# Fitting a minibinder to a bacterial L,D-transpeptidase

A leucine at the end of a helix offers a greasy foothold on our target, a bacterial L,D-transpeptidase catalytic domain-containing protein. Isoleucines lie nearby, and acidic side chains flank it.

The target sequence: MISLNISISKQKLNVLDGEKVIKTYPVSTSRFGTGFENGSKKTPTGNFMILEKIGGLEPIFTTFKGRKPAGVWDGKPTDDDLVLSRILWLDDIDNNRNTKDRYIYIHGTNHENLIGTPASHGCIRMNNRDVIELFDLLEIGNKISIIKN

The starting binder, 70 residues long: QPKVERLFRAYRNPAERERARELLERVRAARASGPGIAADPVLALIVRQRRKRLREAGILEEFDEALREI

The two are predicted to dock like this:
Amino acid sequence: MISLNISISKQKLNVLDGEKVIKTYPVSTSRFGTGFENGSKKTPTGNFMILEKIGGLEPIFTTFKGRKPAGVWDGKPTDDDLVLSRILWLDDIDNNRNTKDRYIYIHGTNHENLIGTPASHGCIRMNNRDVIELFDLLEIGNKISIIKN
Amino acid sequence: QPKVERLFRAYRNPAERERARELLERVRAARASGPGIAADPVLALIVRQRRKRLREAGILEEFDEALREI
């Protein structure tokens, strides 16, 4: 059974097959830390599942707006926070904190140079090639734990 | 490689076909490096997950034949 563990402190996402870590990816979580409040821009901790997988038929660097394809990023630097390549949409398992309605995603980013440090506004950013590979490993309903350590 | 061509014709979406091509190239490279797919647990998992999805789509046999051909 495939599951994920995200370490906030280490800025890493581990892919587990049962208890065995088979892959580790660097990530970027919120620069504002962890938390659960709507509008806080914080990354939630706890237990989640993959609610939905979006963009599996799209090319790398596809830009998403409102979870729909809206073009392909041309690679030019911009200060915009683009949602690229793939979206893995998370929802809570253990509590009623409405993570789904905060739109907390694992997704590709135009800020790959910041991966490995907390730089997002709540979502979990990944390198575009990494999130495409991760997307191919996962099914809807796979479990994710996000922990501070 | 007629089985690979048969597999690619079974895909109606060009993006899915391209993903299949990329996966077969990765499998071919892993086999060429000696220890094969078994030494790459990420690749082994991707192949397992793809086979599951292709079973549901009814083209698993075409995929398995293509894997044997390469």

That leucine is the target's Leu137, and the binder's third helix lies across it. Nothing here is measured in a lab: the structures are computed, and each effect is judged by how a prediction model rates the interface.

## The third helix and the hydrophobic patch

What happens with P41K/I46Y, given that the binder's Pro41 rests on the target's Ile22, and its Ile46 on Glu133 and Leu137? The mutant scores far below the starting design, and the model cannot place it reliably. Tyrosine may crowd the patch, or lysine may suit Ile22 poorly; we cannot separate the two.

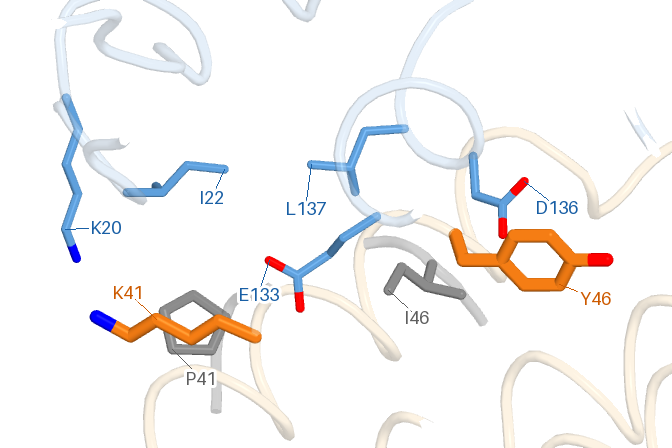
P41K/I46Y near the target's Ile22, Glu133 and Leu137, with old side chains gray, new ones orange and target residues blue. In every panel, a dashed line is a polar contact in that particular model; some don't hold up in repeat predictions, and the text doesn't count them.

The binder's Leu45 touches the target's Ile2 and Leu137, so how does L45W fare? The modelled interface deteriorates sharply, leaving no dependable arrangement. Tryptophan is hydrophobic too, but its broad, rigid rings probably need more room than this spot offers.

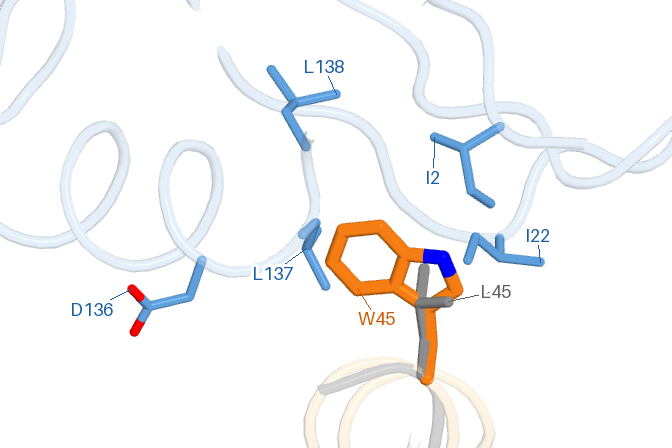
L45W laid onto the earlier design's pose, near the target's Ile2, Ile22 and Leu137.

## The second helix opposite Glu133

The binder's Arg26 forms a salt bridge with the target's Glu133. What does R26Y do? It is expected to reduce affinity greatly, and the binder's position becomes uncertain. Tyrosine can donate a hydrogen bond, but it offers the carboxylate no positive charge.

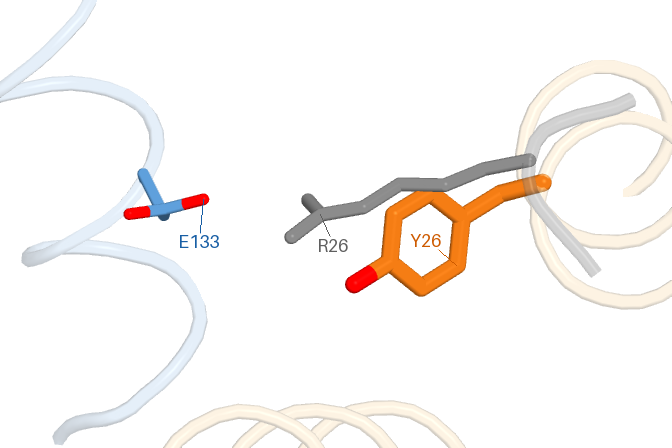
R26Y laid onto the earlier design's pose, with the target's Glu133.

And R26V, which puts a small branched residue where arginine meets Glu133? This mutant is far inferior by the score, with no settled placement. Valine lacks both charge and reach.

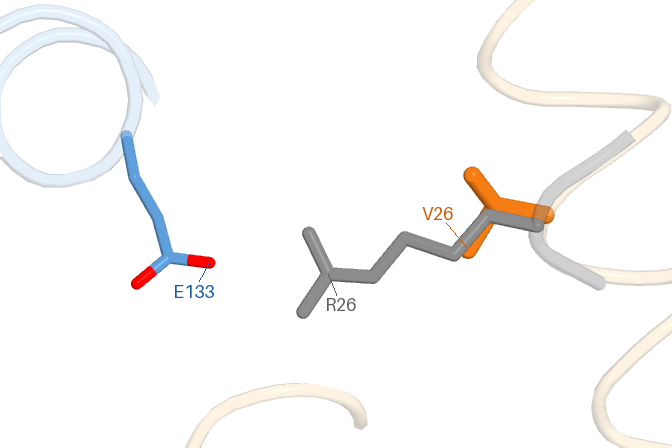
R26V laid onto the earlier design's pose, opposite the target's Glu133.

How about R26F, a nonpolar ring in place of the same bridging arginine? Predicted binding is much worse, and again the docking is unreliable. These replacements differ in size and polarity but all remove the charge, which suggests that the salt bridge is what matters.

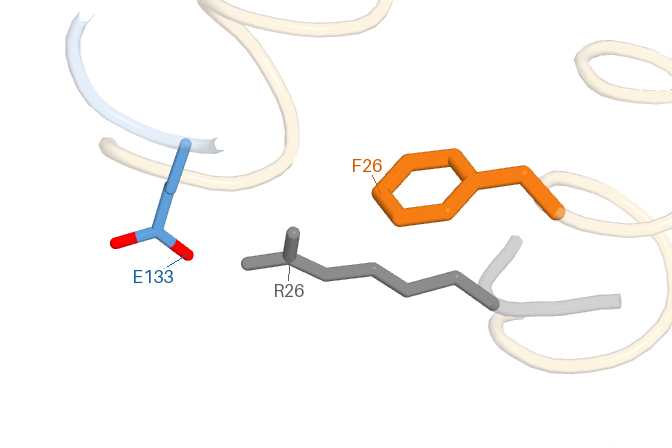
R26F with the target's Glu133.

## The third helix between Lys23 and Leu137

The binder's Val42 nestles against the target's Lys23, Glu133 and Leu137. What follows from trimming it with V42A? The mutant scores below the running best, still the starting design, and has no trustworthy placement. Losing two methyl groups probably leaves the space underfilled.

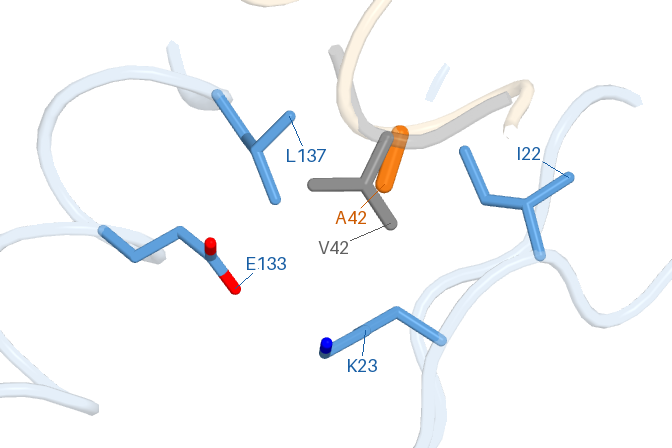
V42A among the target's Ile22, Lys23, Glu133 and Leu137.

What if V42Q lengthens the side chain facing those same neighbours? The modelled interface deteriorates badly, and no clear docking emerges. Glutamine may bury an amide without suitable partners, so this position seems to want a compact hydrophobe larger than alanine.

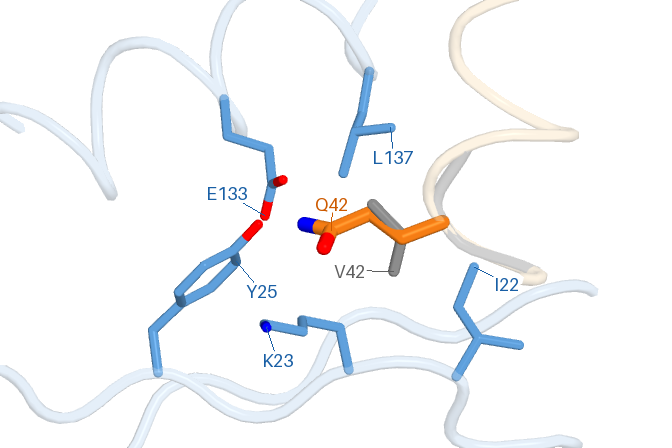
V42Q laid onto the earlier design's pose, near the target's Lys23, Glu133 and Leu137.

## The edges and the scaffold

On the binder's second helix, Glu16 leans against the target's Leu57. Does shortening it by one carbon, E16D, matter? The modelled interface improves, and this mutant becomes the running best.

Asp16 still touches Leu57, and the contact changes appear elsewhere. The binder's Val42 reaches the target's Ile22, its Gln49 gains a hydrogen bond to Glu139, and its Arg53 no longer sits near the target's like-charged Lys53. A small shift of the whole binder may be responsible.

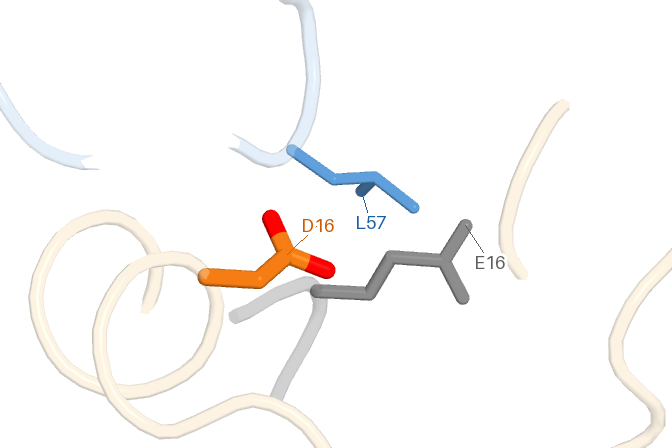
E16D beside the target's Leu57.

The binder's Gln49, on the third helix, now hydrogen-bonds to the target's Glu139 and the backbone of Leu137. What do we get from Q49R? The mutant is predicted to bind far worse, and the model is unsure where it sits. Arginine beside glutamate looks attractive, but the longer side chain may not fit with these particular neighbours.

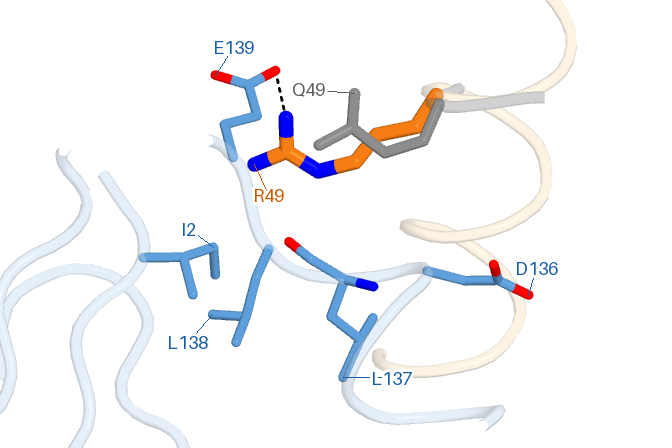
Q49R near the target's Leu137, Leu138 and Glu139.

Phe8, on the binder's first helix, makes no lasting contact with the target. What should we expect of F8L? It scores far below the running best, with no reliable docking. Interface contacts do not explain this; perhaps the ring helps hold the binder's helices in register.

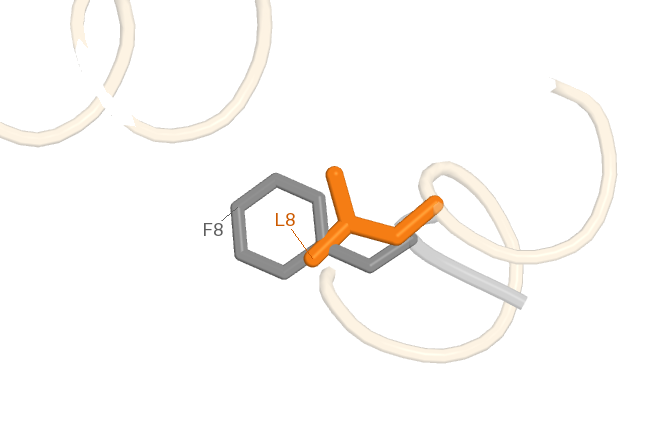
F8L, with no target residue close enough to be drawn.

The binder's Arg19, on the second helix, hydrogen-bonds to the backbone of the target's Gly56 but lies near the positive Arg86. How does a charge reversal, R19E, play out? It is expected to reduce affinity severely, and the placement becomes doubtful. Glutamate cannot donate that hydrogen bond, and the target's acidic Glu58 and Asp136 may repel it.

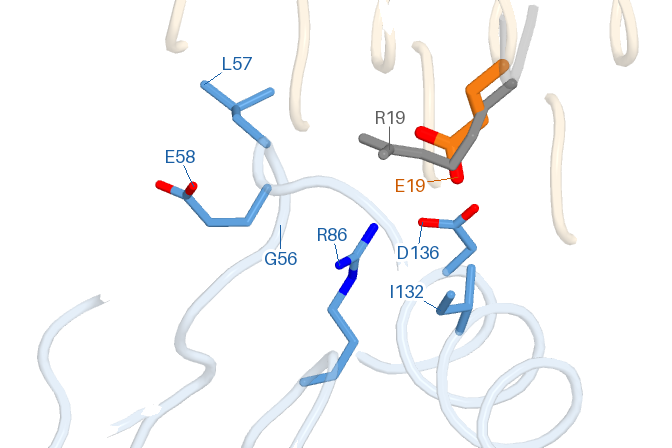
R19E with the target's Gly56, Glu58, Arg86 and Asp136.

## Around Leu137 and its neighbours

Back where the binder's Leu45 meets the target's Ile2 and Leu137, what does the isomeric swap L45I bring? The mutant is far superior by the score and joins E16D in the running best. Ile45 touches the same residues, while the binder's Gln49 loses its hydrogen bond to the Leu137 backbone. These contacts do not explain the gain, though branching nearer the backbone might seat the helix better in this setting.

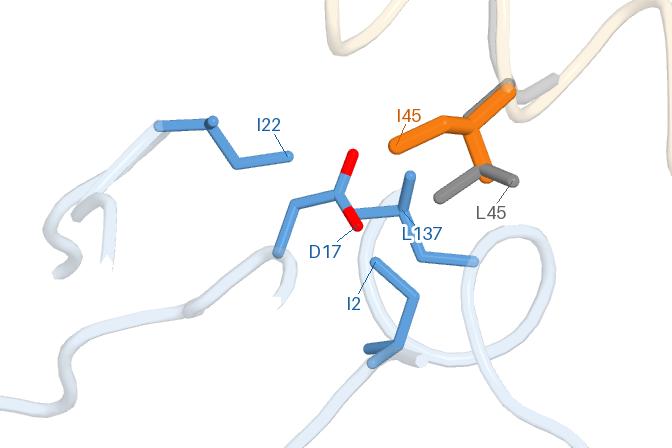
L45I among the target's Ile2, Ile22 and Leu137.

The binder's Ile46 now lies against the target's Glu133, Asp136 and Leu137, and its Gln49 hydrogen-bonds to Glu139. Where does I46L/Q49R take us? The mutant is predicted to bind better, and both substitutions are carried forward.

Leu46 keeps the same partners, while Arg49 forms a salt bridge with Glu139 and a hydrogen bond to the Leu137 backbone. The binder's Val42 loses touch with Glu133. Q49R scored poorly earlier, so arginine's value seems to depend on Leu46, Ile45 or both. Neither new substitution can take sole credit.

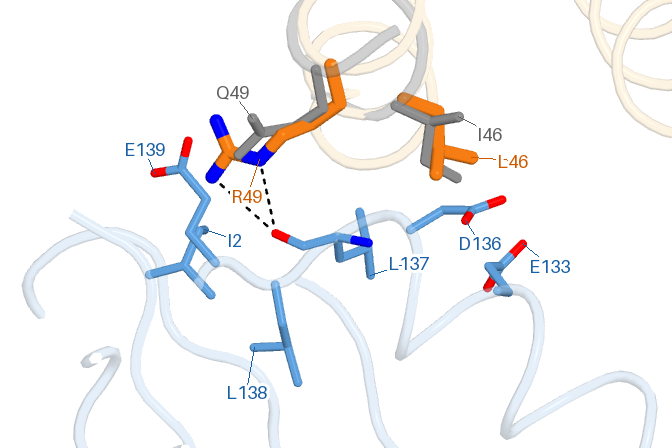
I46L/Q49R with the target's Glu133, Asp136, Leu137 and Glu139.

What about R19L/V42A, now that the binder's Arg19 sits near the target's like-charged Arg129 and its Val42 touches Ile22, Lys23 and Leu137? The modelled interface deteriorates markedly.

Leu19 finds the target's Ile132, but Ala42 only grazes valine's former partners. The binder's Arg50 gains a salt bridge to Asp136, yet its Lys52 loses the one to Glu139, and its Asn13 and Asp16 let go of Leu57. V42A was unfavourable alone, so it plausibly contributes, while the effect of R19L remains unresolved.

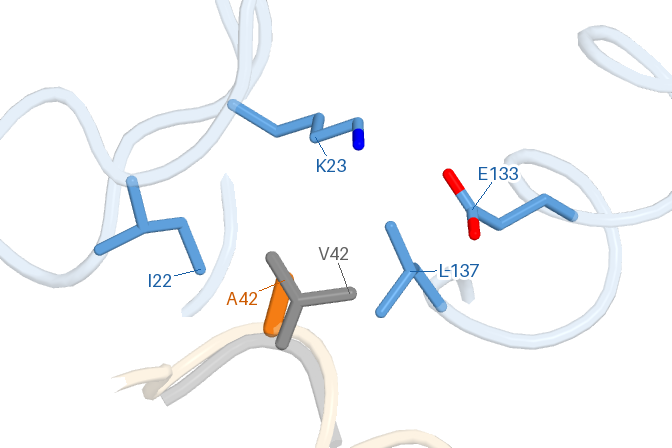
V42A with the target's Ile22, Lys23, Glu133 and Leu137.

The binder's Pro41 still rests on the target's Ile22. What changes with P41S? The score is about level, and the running best keeps its proline. Serine also touches Ile22, and the binder's Val42 regains Glu133, so the ring appears dispensable here.

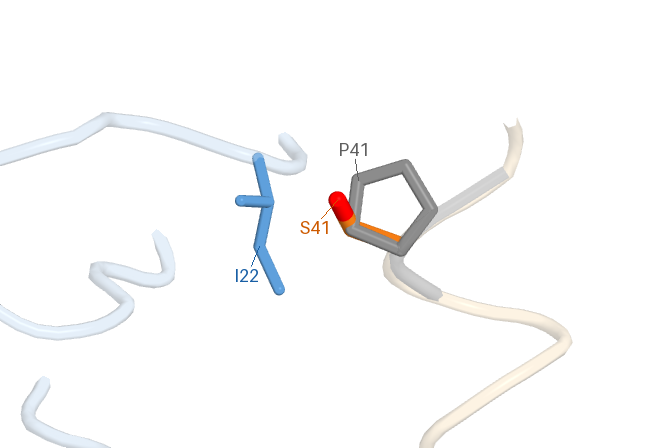
P41S beside the target's Ile22.

With the binder's Ile45 against the target's Ile2 and Leu137, what happens if I45L restores the original residue? Predicted affinity is essentially unchanged, and Ile45 stays. Leucine makes the same contacts. Isoleucine's earlier advantage therefore seems to depend on context, fading once Leu46 and Arg49 are present.

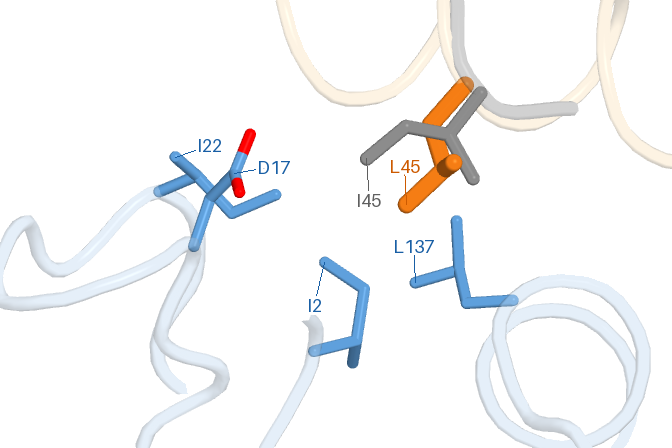
I45L among the target's Ile2, Ile22 and Leu137.

## What this surface wants

The best design carries E16D/L45I/I46L/Q49R. It scores far above the start, and its interface is predicted with confidence.

Its sequence: QPKVERLFRAYRNPADRERARELLERVRAARASGPGIAADPVLAILVRRRRKRLREAGILEEFDEALREI

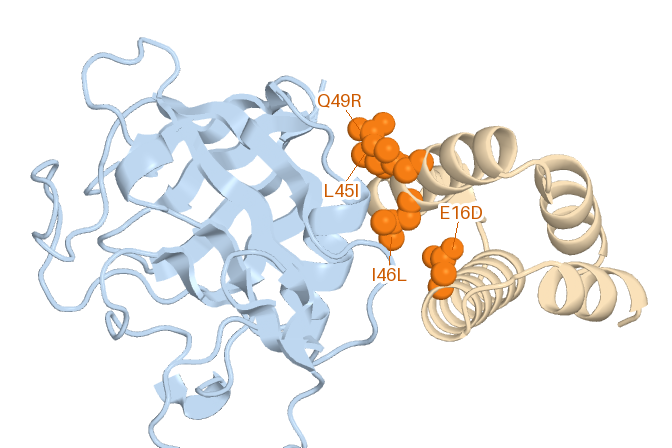
The final complex, with the target pale blue, the binder pale orange and side chains that differ from the start as orange spheres.

The predictions favor medium aliphatic side chains around the target's Leu137: valine at binder position 42, isoleucine or leucine at 45, and leucine at 46 when paired with Arg49. Position 41, over the target's Ile22, accepts proline or serine.

Around that core, they favor positive charges facing the target's acids, with the binder's Arg26 on Glu133 and its Arg49 and Lys52 on Glu139. Arg49 is favored only alongside the altered neighbours at 45 and 46. At the target's Leu57, the binder's Asp16 is preferred to glutamate.

The modelled results argue against tryptophan at binder position 45, alanine or glutamine at 42, uncharged residues at 26 and glutamate at 19. They also favor keeping the binder's Phe8, even though it lies away from the target.